# Tuning a minibinder against a DUF4440 domain-containing protein

The target, a DUF4440 domain-containing protein from an unclassified Sphingomonas: MKIEVGQREIIDVIERFWRAMDARDTVTASTLVASDLIVIDAFAPFHWAGANSFNRWVDSLWAFCDSNDISVGQTTLRAPSRLNIAGDHGYVVSPAIMASARGNELVSQQGMVITTLRRLDGAWRIATLVWAGR

The starting binder, 93 residues long: SFFDIVTVSMTPEEKELVKEFFVFARLVQEFIESNTSRTDRKRERAADKAVTIIEEIIEKLIEALQNGASLEEIKEIVKEGIRALLLLLALFS

Backbone model:
Amino acid sequence: MKIEVGQREIIDVIERFWRAMDARDTVTASTLVASDLIVIDAFAPFHWAGANSFNRWVDSLWAFCDSNDISVGQTTLRAPSRLNIAGDHGYVVSPAIMASARGNELVSQQGMVITTLRRLDGAWRIATLVWAGR
Amino acid sequence: SFFDIVTVSMTPEEKELVKEFFVFARLVQEFIESNTSRTDRKRERAADKAVTIIEEIIEKLIEALQNGASLEEIKEIVKEGIRALLLLLALFS
Repeated sequence: MKIEVGQREIIDVIERFWRAMDARDTVTASTLVASDLIVIDAFAPFHWAGANSFNRWVDSLWAFCDSNDISVGQTTLRAPSRLNIAGDHGYVVSPAIMASARGNELVSQQGMVITTLRRLDGAWRIATLVWAGR
Repeated sequence: SFFDIVTVSMTPEEKELVKEFFVFARLVQEFIESNTSRTDRKRERAADKAVTIIEEIIEKLIEALQNGASLEEIKEIVKEGIRALLLLLALFS
């Protein structure tokens, strides 16, 4: 798949988001999402939407990581298997590996990151984020 | 089986080596992705190469740990990854 300028902008947002998340840089990550973000993830309560959804998801995520002795992780996103842009809306499916040190274990999880985006005030922002296991 | 999540045990020393690699890999990816002084094509090629290196090293670490590899073998895999990423940075820069 050839990457065009508008497609590059979307991929850049997604990559910057996961670099920030891997560094636990919540401030930077928050600038890359829409205020009405929806998250679906693999730990309870599995779904975050509505008011302050990003911060509620992140609080749950850090609590999960702390409870499981996860101090450092690595998210690698491959080139999107699907990438569609229609006006101010984007849809991206990215194969991914999430690896982490959990206690004294190396944990590697393969899956898909499904991302929708909207262009808001001239900037692309993540509107829906889904982690789908394989 | 197993394909959504793979888990392998590490000693405390092996854990620190793996964490060192993860931190370094993240910094390399961040540097490549943020470098606006290079063309989009050059950034894209370097980013793709970094992902390939990182994934190959993670797979090598998993296989080695599954097979009971020594600390020295794990250390060599981590060094291989760091050297490959450093060479990538030198060629990108």

The site spans a sheet and a neighboring helix of the target. A binder strand pairs with the sheet's edge at target L106, S108 and Q110, while two binder helices cover the sheet's face and reach the charged target helix running from R8 to A23.

All structures and outcomes here come from computational predictions evaluated at the interface, not from measurements. Each step is compared with the parent sequence, the best design so far, and its swaps carry forward only if it ranks better.

## Step 1: Positions 15 and 44

The binder swaps are K to Y at position 15 and E to R at position 44. K15 forms a salt bridge with target D69, and E44 forms one with target R8. The variant ranks worse. Y15 hydrogen-bonds to target S71 and R44 pairs with target E15, but these new partners may not make up for the original ones.

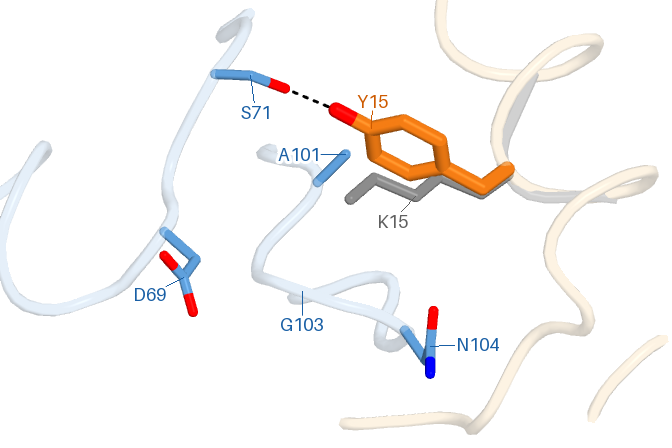
K to Y at position 15, with the old side chain gray, the new one orange, and target residues including D69, S71 and A101 blue. In every panel, a dashed line is a polar contact in that particular model; the discussion ignores those that don't recur across predictions.

## Step 2: Positions 44 and 58

Next come E to W at position 44 and I to N at position 58. E44 touches target I3 and R8, while I58 rests on target A99. Predicted affinity decreases. W44 lies against target R8 without balancing its charge, and N58 hydrogen-bonds to target Q74. Giving up a salt bridge and a nonpolar contact probably outweighs those gains.

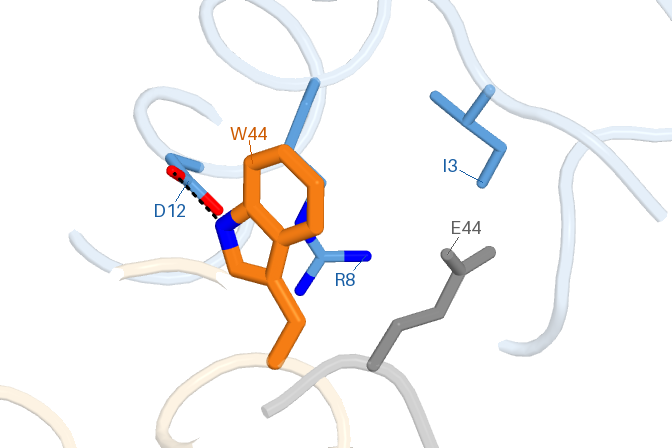
E to W at position 44, near target I3, R8 and D12.

## Step 3: Positions 26 and 29

This step pairs R to H at position 26 with Q to A at position 29. R26 lies against target D22 and A23, and Q29 touches target R19 and hydrogen-bonds to target Q74. The design scores far below the parent sequence and cannot be placed reliably on the target. The shorter side chains may fail to span the gap.

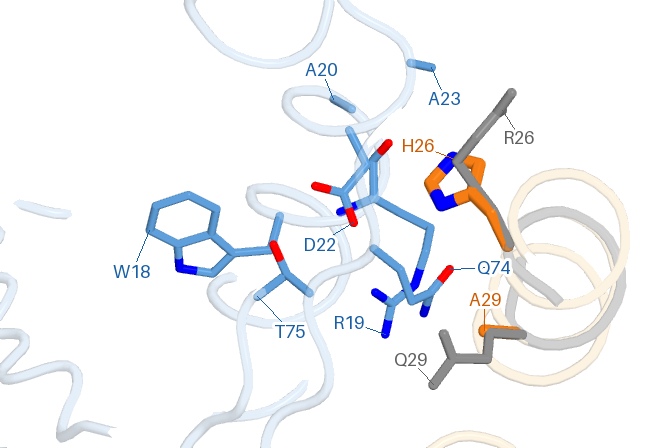
R to H at position 26 and Q to A at position 29, overlaid on the parent's pose near target R19, D22, A23 and Q74.

## Step 4: Positions 22 and 65

The swaps are F to Q at position 22 and L to M at position 65. F22 sits among target V72, Q74, A99, S100 and L106, and L65 also touches target L106. The variant is predicted to bind far worse. No dependable binding arrangement emerges, plausibly because polar glutamine cannot replace a ring on this largely nonpolar patch, though methionine may contribute.

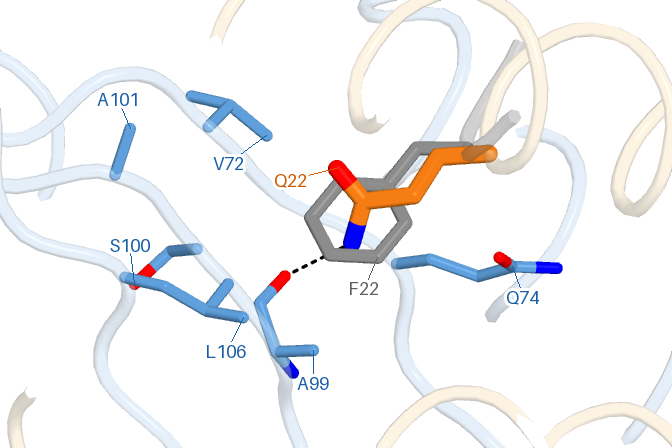
F to Q at position 22, among target V72, Q74, A99 and L106.

## Step 5: Positions 22 and 33

Here F to I at position 22 accompanies E to F at position 33. F22 covers the sheet's face, while E33 pairs with target R19 but sits near the like-charged target E15. The result ranks worse. F33 spreads over target D12, E15 and R16, but I22 reaches only target V72. Reduced coverage of the sheet is the likelier cost.

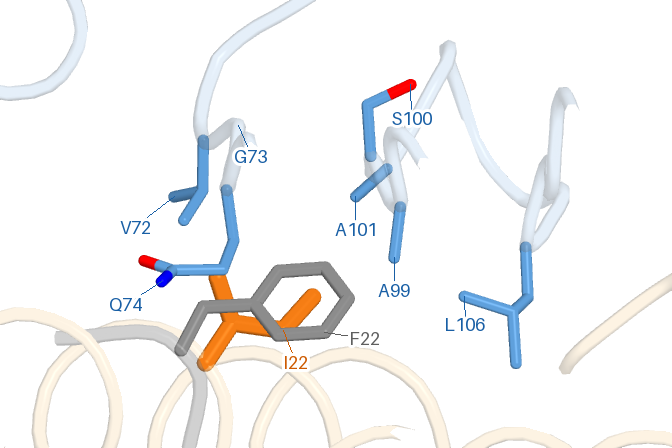
F to I at position 22, with target V72, A99 and L106.

## Step 6: Positions 15 and 44

This step makes K to L at position 15 and E to D at position 44, replacing the salt-bridge partners of target D69 and R8. Predicted affinity is about unchanged. D44 keeps the bridge to target R8, and L15 touches target N104 instead of the lysine's partners, suggesting that the bridge to target D69 is dispensable. Neither swap is kept.

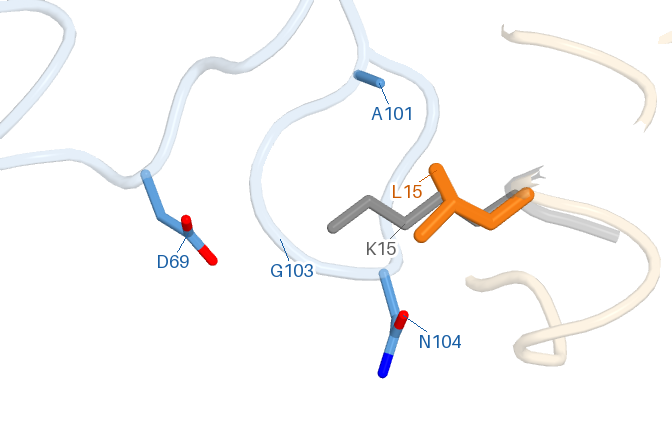
K to L at position 15, near target D69, G103 and N104.

## Step 7: Positions 5 and 33

The swaps are I to L at position 5 and E to L at position 33. I5, on the binder strand, touches target Q109, and E33 meets target E15 and R19. The variant ranks far worse. L5 adds contact with target V107, L33 touches only target E15, and binder D4 loses its backbone hydrogen bond to target Q110. A loosened strand and the missing salt bridge could both matter.

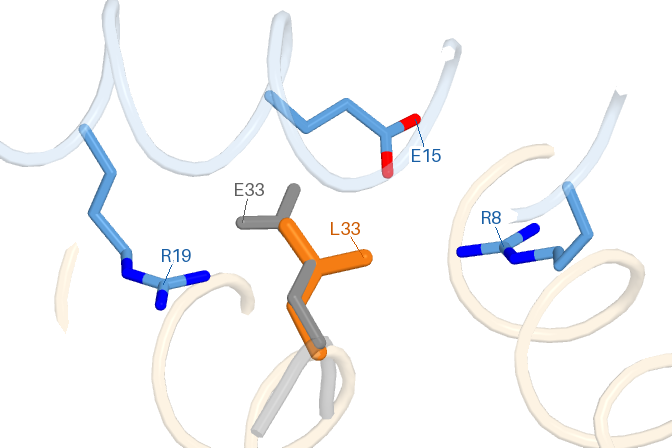
E to L at position 33, near target R8, E15 and R19.

## Step 8: Positions 6 and 33

Now V to A at position 6 joins E to P at position 33. V6 pairs through its backbone with target S108, and E33 bridges to target R19. Predicted affinity decreases. A6 preserves the backbone bond, but P33 only grazes target R19. Proline removes the salt bridge and may also distort the binder's first helix.

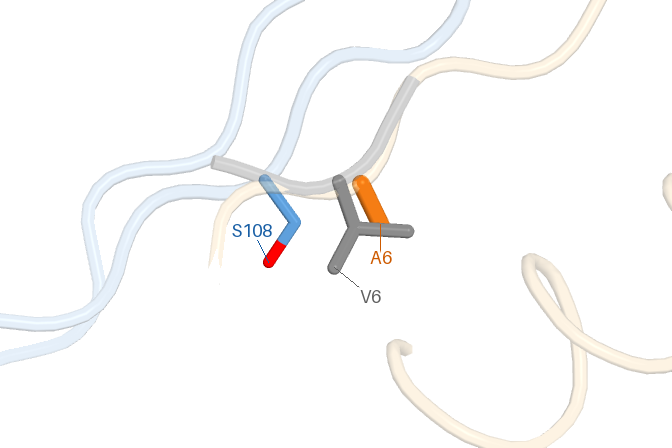
V to A at position 6, beside target S108.

## Step 9: Positions 6 and 55

This step combines V to A at position 6 with E to I at position 55. V6 pairs with target S108. E55, on the second helix, lies against target T76, R78 and I97, forming a salt bridge with the arginine. The variant is predicted to bind better, and both swaps enter the parent sequence.

A6 keeps the strand pairing, I55 keeps the same neighbors without the salt bridge, and binder Q29 gains a hydrogen bond to target R19. A branched nonpolar side chain may suit this patch better than a charge, although neither swap is tested alone.

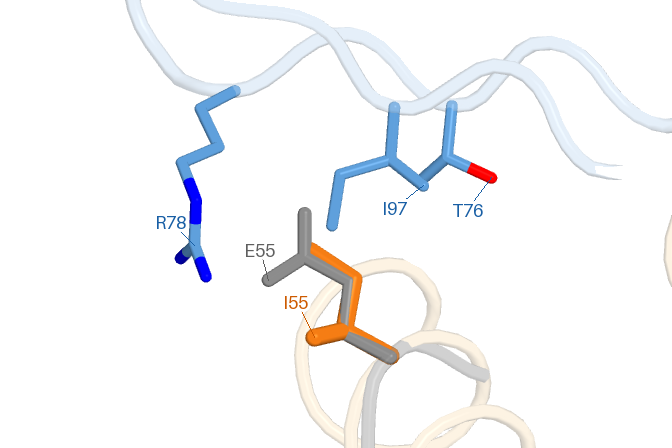
E to I at position 55, against target T76, R78 and I97.

## Step 10: Positions 9 and 33

The swaps are S to K at position 9 and E to L at position 33. S9 only brushes target N104 and E105, while E33 sits between target E15 and R19. The design scores above the parent sequence and replaces it.

K9 forms a salt bridge with target E105, and L33 rests on target D12, E15 and R16. Adding an attraction and removing a repulsion may both help. The same leucine appears in the far worse variant of step 7, so its value may depend on the surrounding sequence.

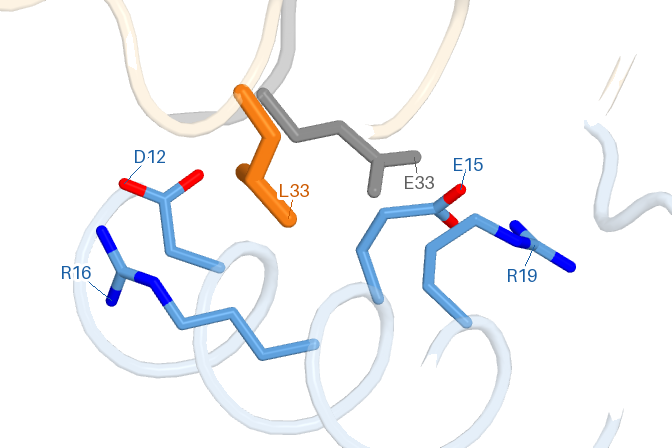
E to L at position 33, with target D12, E15, R16 and R19.

## Step 11: Positions 5 and 44

Next are I to Y at position 5 and E to D at position 44. I5 now only skims target S108, Q109 and R134, and E44 contacts target I3 and R8. The variant ranks about level, so the parent sequence stays. Y5 hydrogen-bonds to target R102 and touches target V107 and Q109, with no evident net benefit. D44 again holds target R8, suggesting that either acid serves.

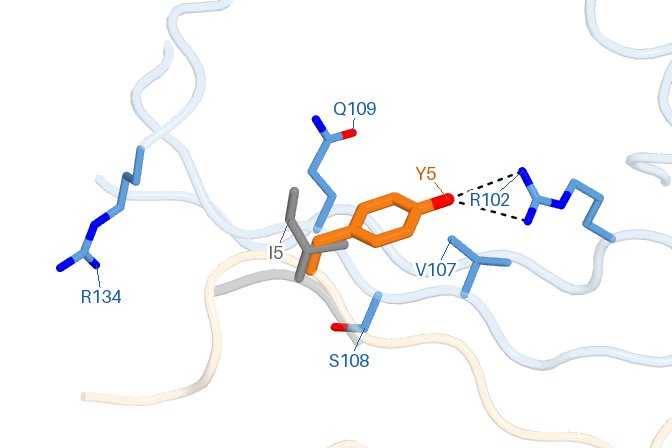
I to Y at position 5, near target R102, V107 and Q109.

## Step 12: Positions 6 and 19

This step makes A to F at position 6 and K to Y at position 19. A6 pairs with target S108, and K19 lies across target V72 and A101. The design is predicted to bind worse. F6 adds nothing to the backbone bond, and Y19 touches only target V72. The rings seem to bring bulk without useful packing.

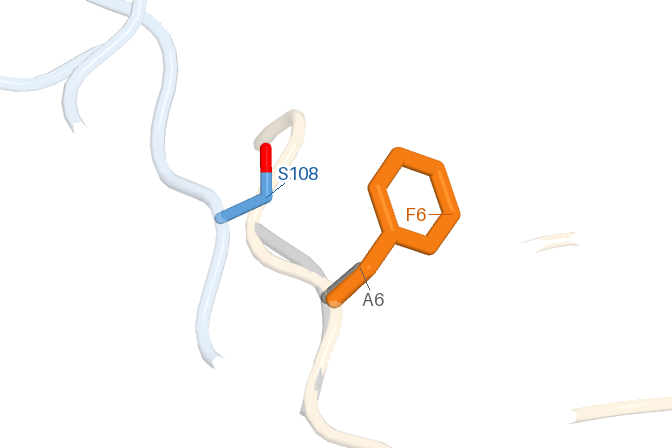
A to F at position 6, beside target S108.

## Step 13: Positions 22 and 43

The swaps are F to W at position 22 and R to M at position 43. F22 covers the patch around target V72, A99 and L106, while R43 scarcely reaches target D12. The variant scores below the parent sequence. W22 adds target A101 to its neighbors, and M43 makes no lasting contact. Binder K15, K19 and D40 each lose a contact, so the larger ring may unsettle the surrounding fit.

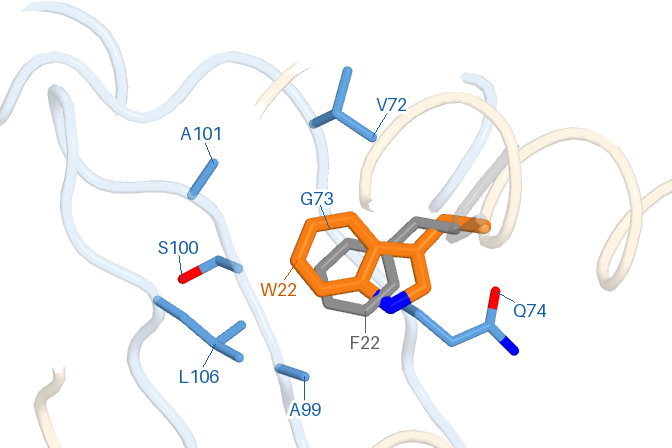
F to W at position 22, among target V72, A99, A101 and L106.

## Step 14: Positions 3 and 30

Here F to T at position 3 comes with E to V at position 30. F3 grazes target Q110, and E30 leans on target R19. Predicted affinity holds about steady, and neither swap carries forward. T3 makes a backbone hydrogen bond with target Q110, and V30 still touches target R19, suggesting that position 30 does not need a charge.

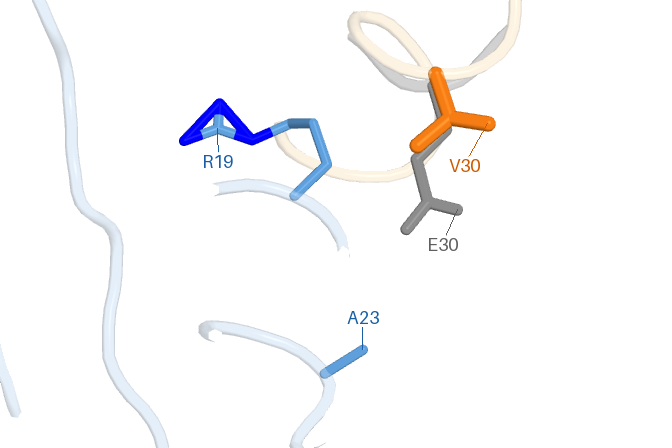
E to V at position 30, near target R19 and A23.

## Step 15: Positions 3 and 54

This step pairs F to N at position 3 with I to F at position 54. F3 lightly touches target Q110, and I54 sits on target Q74 and T76. Predicted affinity decreases sharply. N3 has no stable partner, F54 retains only target Q74, and binder K15 and K19 lose contacts. The ring may be too bulky here, shifting how the helices sit.

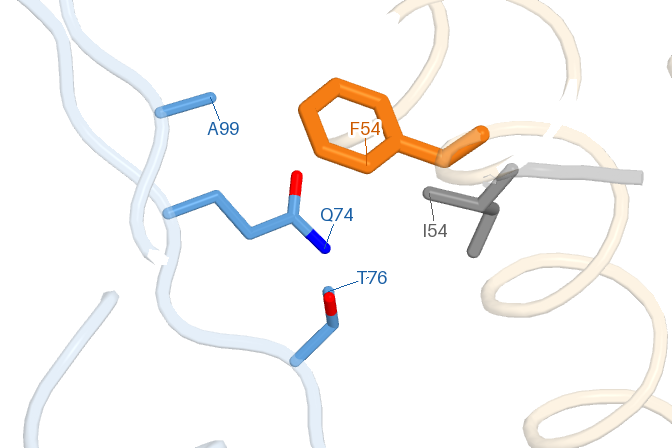
I to F at position 54, with target Q74, T76 and A99.

## Step 16: Positions 26 and 65

The swaps are R to T at position 26 and L to N at position 65. R26 stretches along target R19, D22 and A23, and L65 touches target L106. The variant ranks far worse, and its position on the target is uncertain. Short polar side chains probably sacrifice packing at both sites, though their effects cannot be separated.

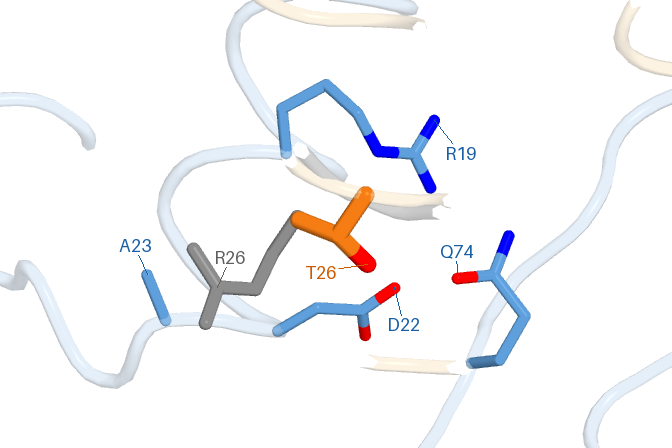
R to T at position 26, overlaid on the parent's pose near target R19, D22 and A23.

## Step 17: Positions 10 and 62

Next come M to Q at position 10 and I to V at position 62. M10 nestles among target A101, N104, E105 and L106, while I62 touches target L106 and S108. The design is predicted to bind far worse, with no trustworthy model of the complex. Both swaps plausibly thin the nonpolar cover around target L106.

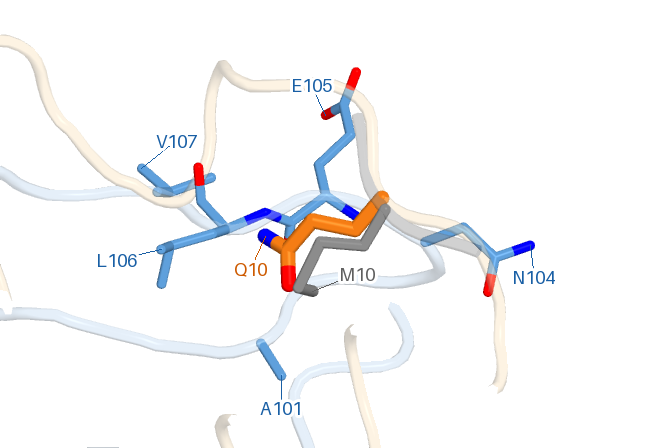
M to Q at position 10, overlaid on the parent's pose near target A101, N104, E105 and L106.

## Step 18: Positions 10 and 15

This step makes M to E at position 10 and K to R at position 15. M10 tucks against target A101, E105 and L106, and K15 pairs with target D69. The variant scores far below the parent sequence, and its contacts cannot be read with confidence. Since arginine preserves the charge, the likelier cause is an acid in methionine's niche beside target E105.

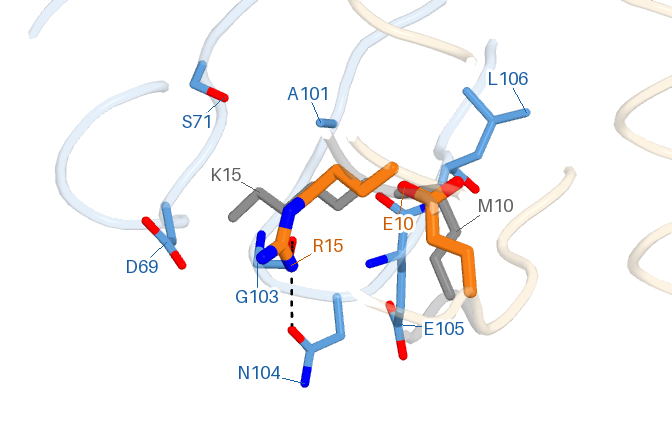
M to E at position 10 and K to R at position 15, near target D69, A101, E105 and L106.

## Step 19: Positions 1 and 26

The swaps are S to I at position 1 and R to L at position 26. S1 has no consistent target contact, while R26 lies along target R19, D22 and A23. The result ranks worse. I1 remains free and L26 keeps the arginine's neighbors, though binder I54 loses touch with target T76. These small contact changes do not clearly explain the decline.

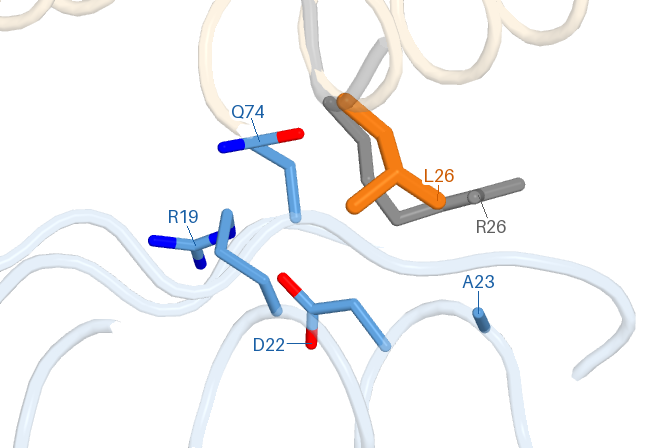
R to L at position 26, near target R19, D22 and A23.

## The resulting design

The best sequence overall: SFFDIATVKMTPEEKELVKEFFVFARLVQEFILSNTSRTDRKRERAADKAVTIIIEIIEKLIEALQNGASLEEIKEIVKEGIRALLLLLALFS

It carries V to A at position 6 and E to I at position 55 from step 9, plus S to K at position 9 and E to L at position 33 from step 10. It is predicted to bind far better than the starting binder, and its interface is modelled with confidence.

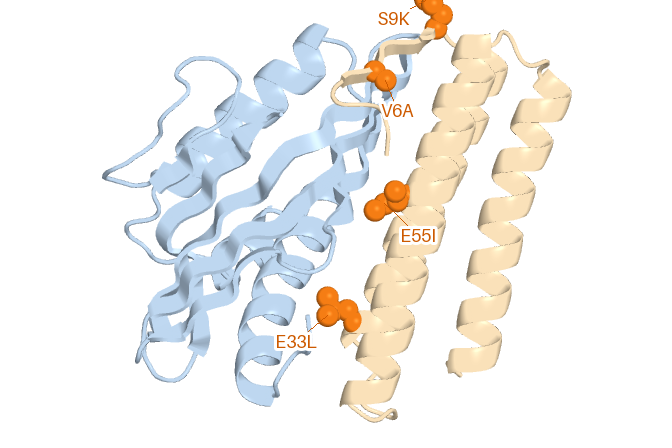
The final complex, with the target pale blue, the binder pale orange, and side chains that differ from the start as orange spheres.

## What this target wants from a binder

The predictions favor a strand whose backbone pairs with target Q110, S108 and L106 through binder positions 4, 6 and 8. Alanine is enough at position 6, and lysine at position 9 complements target E105. Beside the strand, they favor a nonpolar cluster of binder M10, F22, I62 and L65 around target L106, with isoleucines at positions 54, 55 and 58 covering more of the sheet.

Along the target helix, the preferred design has a long arginine at position 26, a hydrogen-bonding glutamine at 29, a leucine at 33 and an acid at 44 facing target R8. Binder positions 3 and 30 appear more forgiving.

Because the swaps come in pairs, rules for single positions remain inferences. With that caution, the predictions argue against polar residues in the nonpolar cluster, larger rings at positions 22 and 54, shorter side chains at 22, 26 and 29, proline at 33, and losing the negative charge at 44.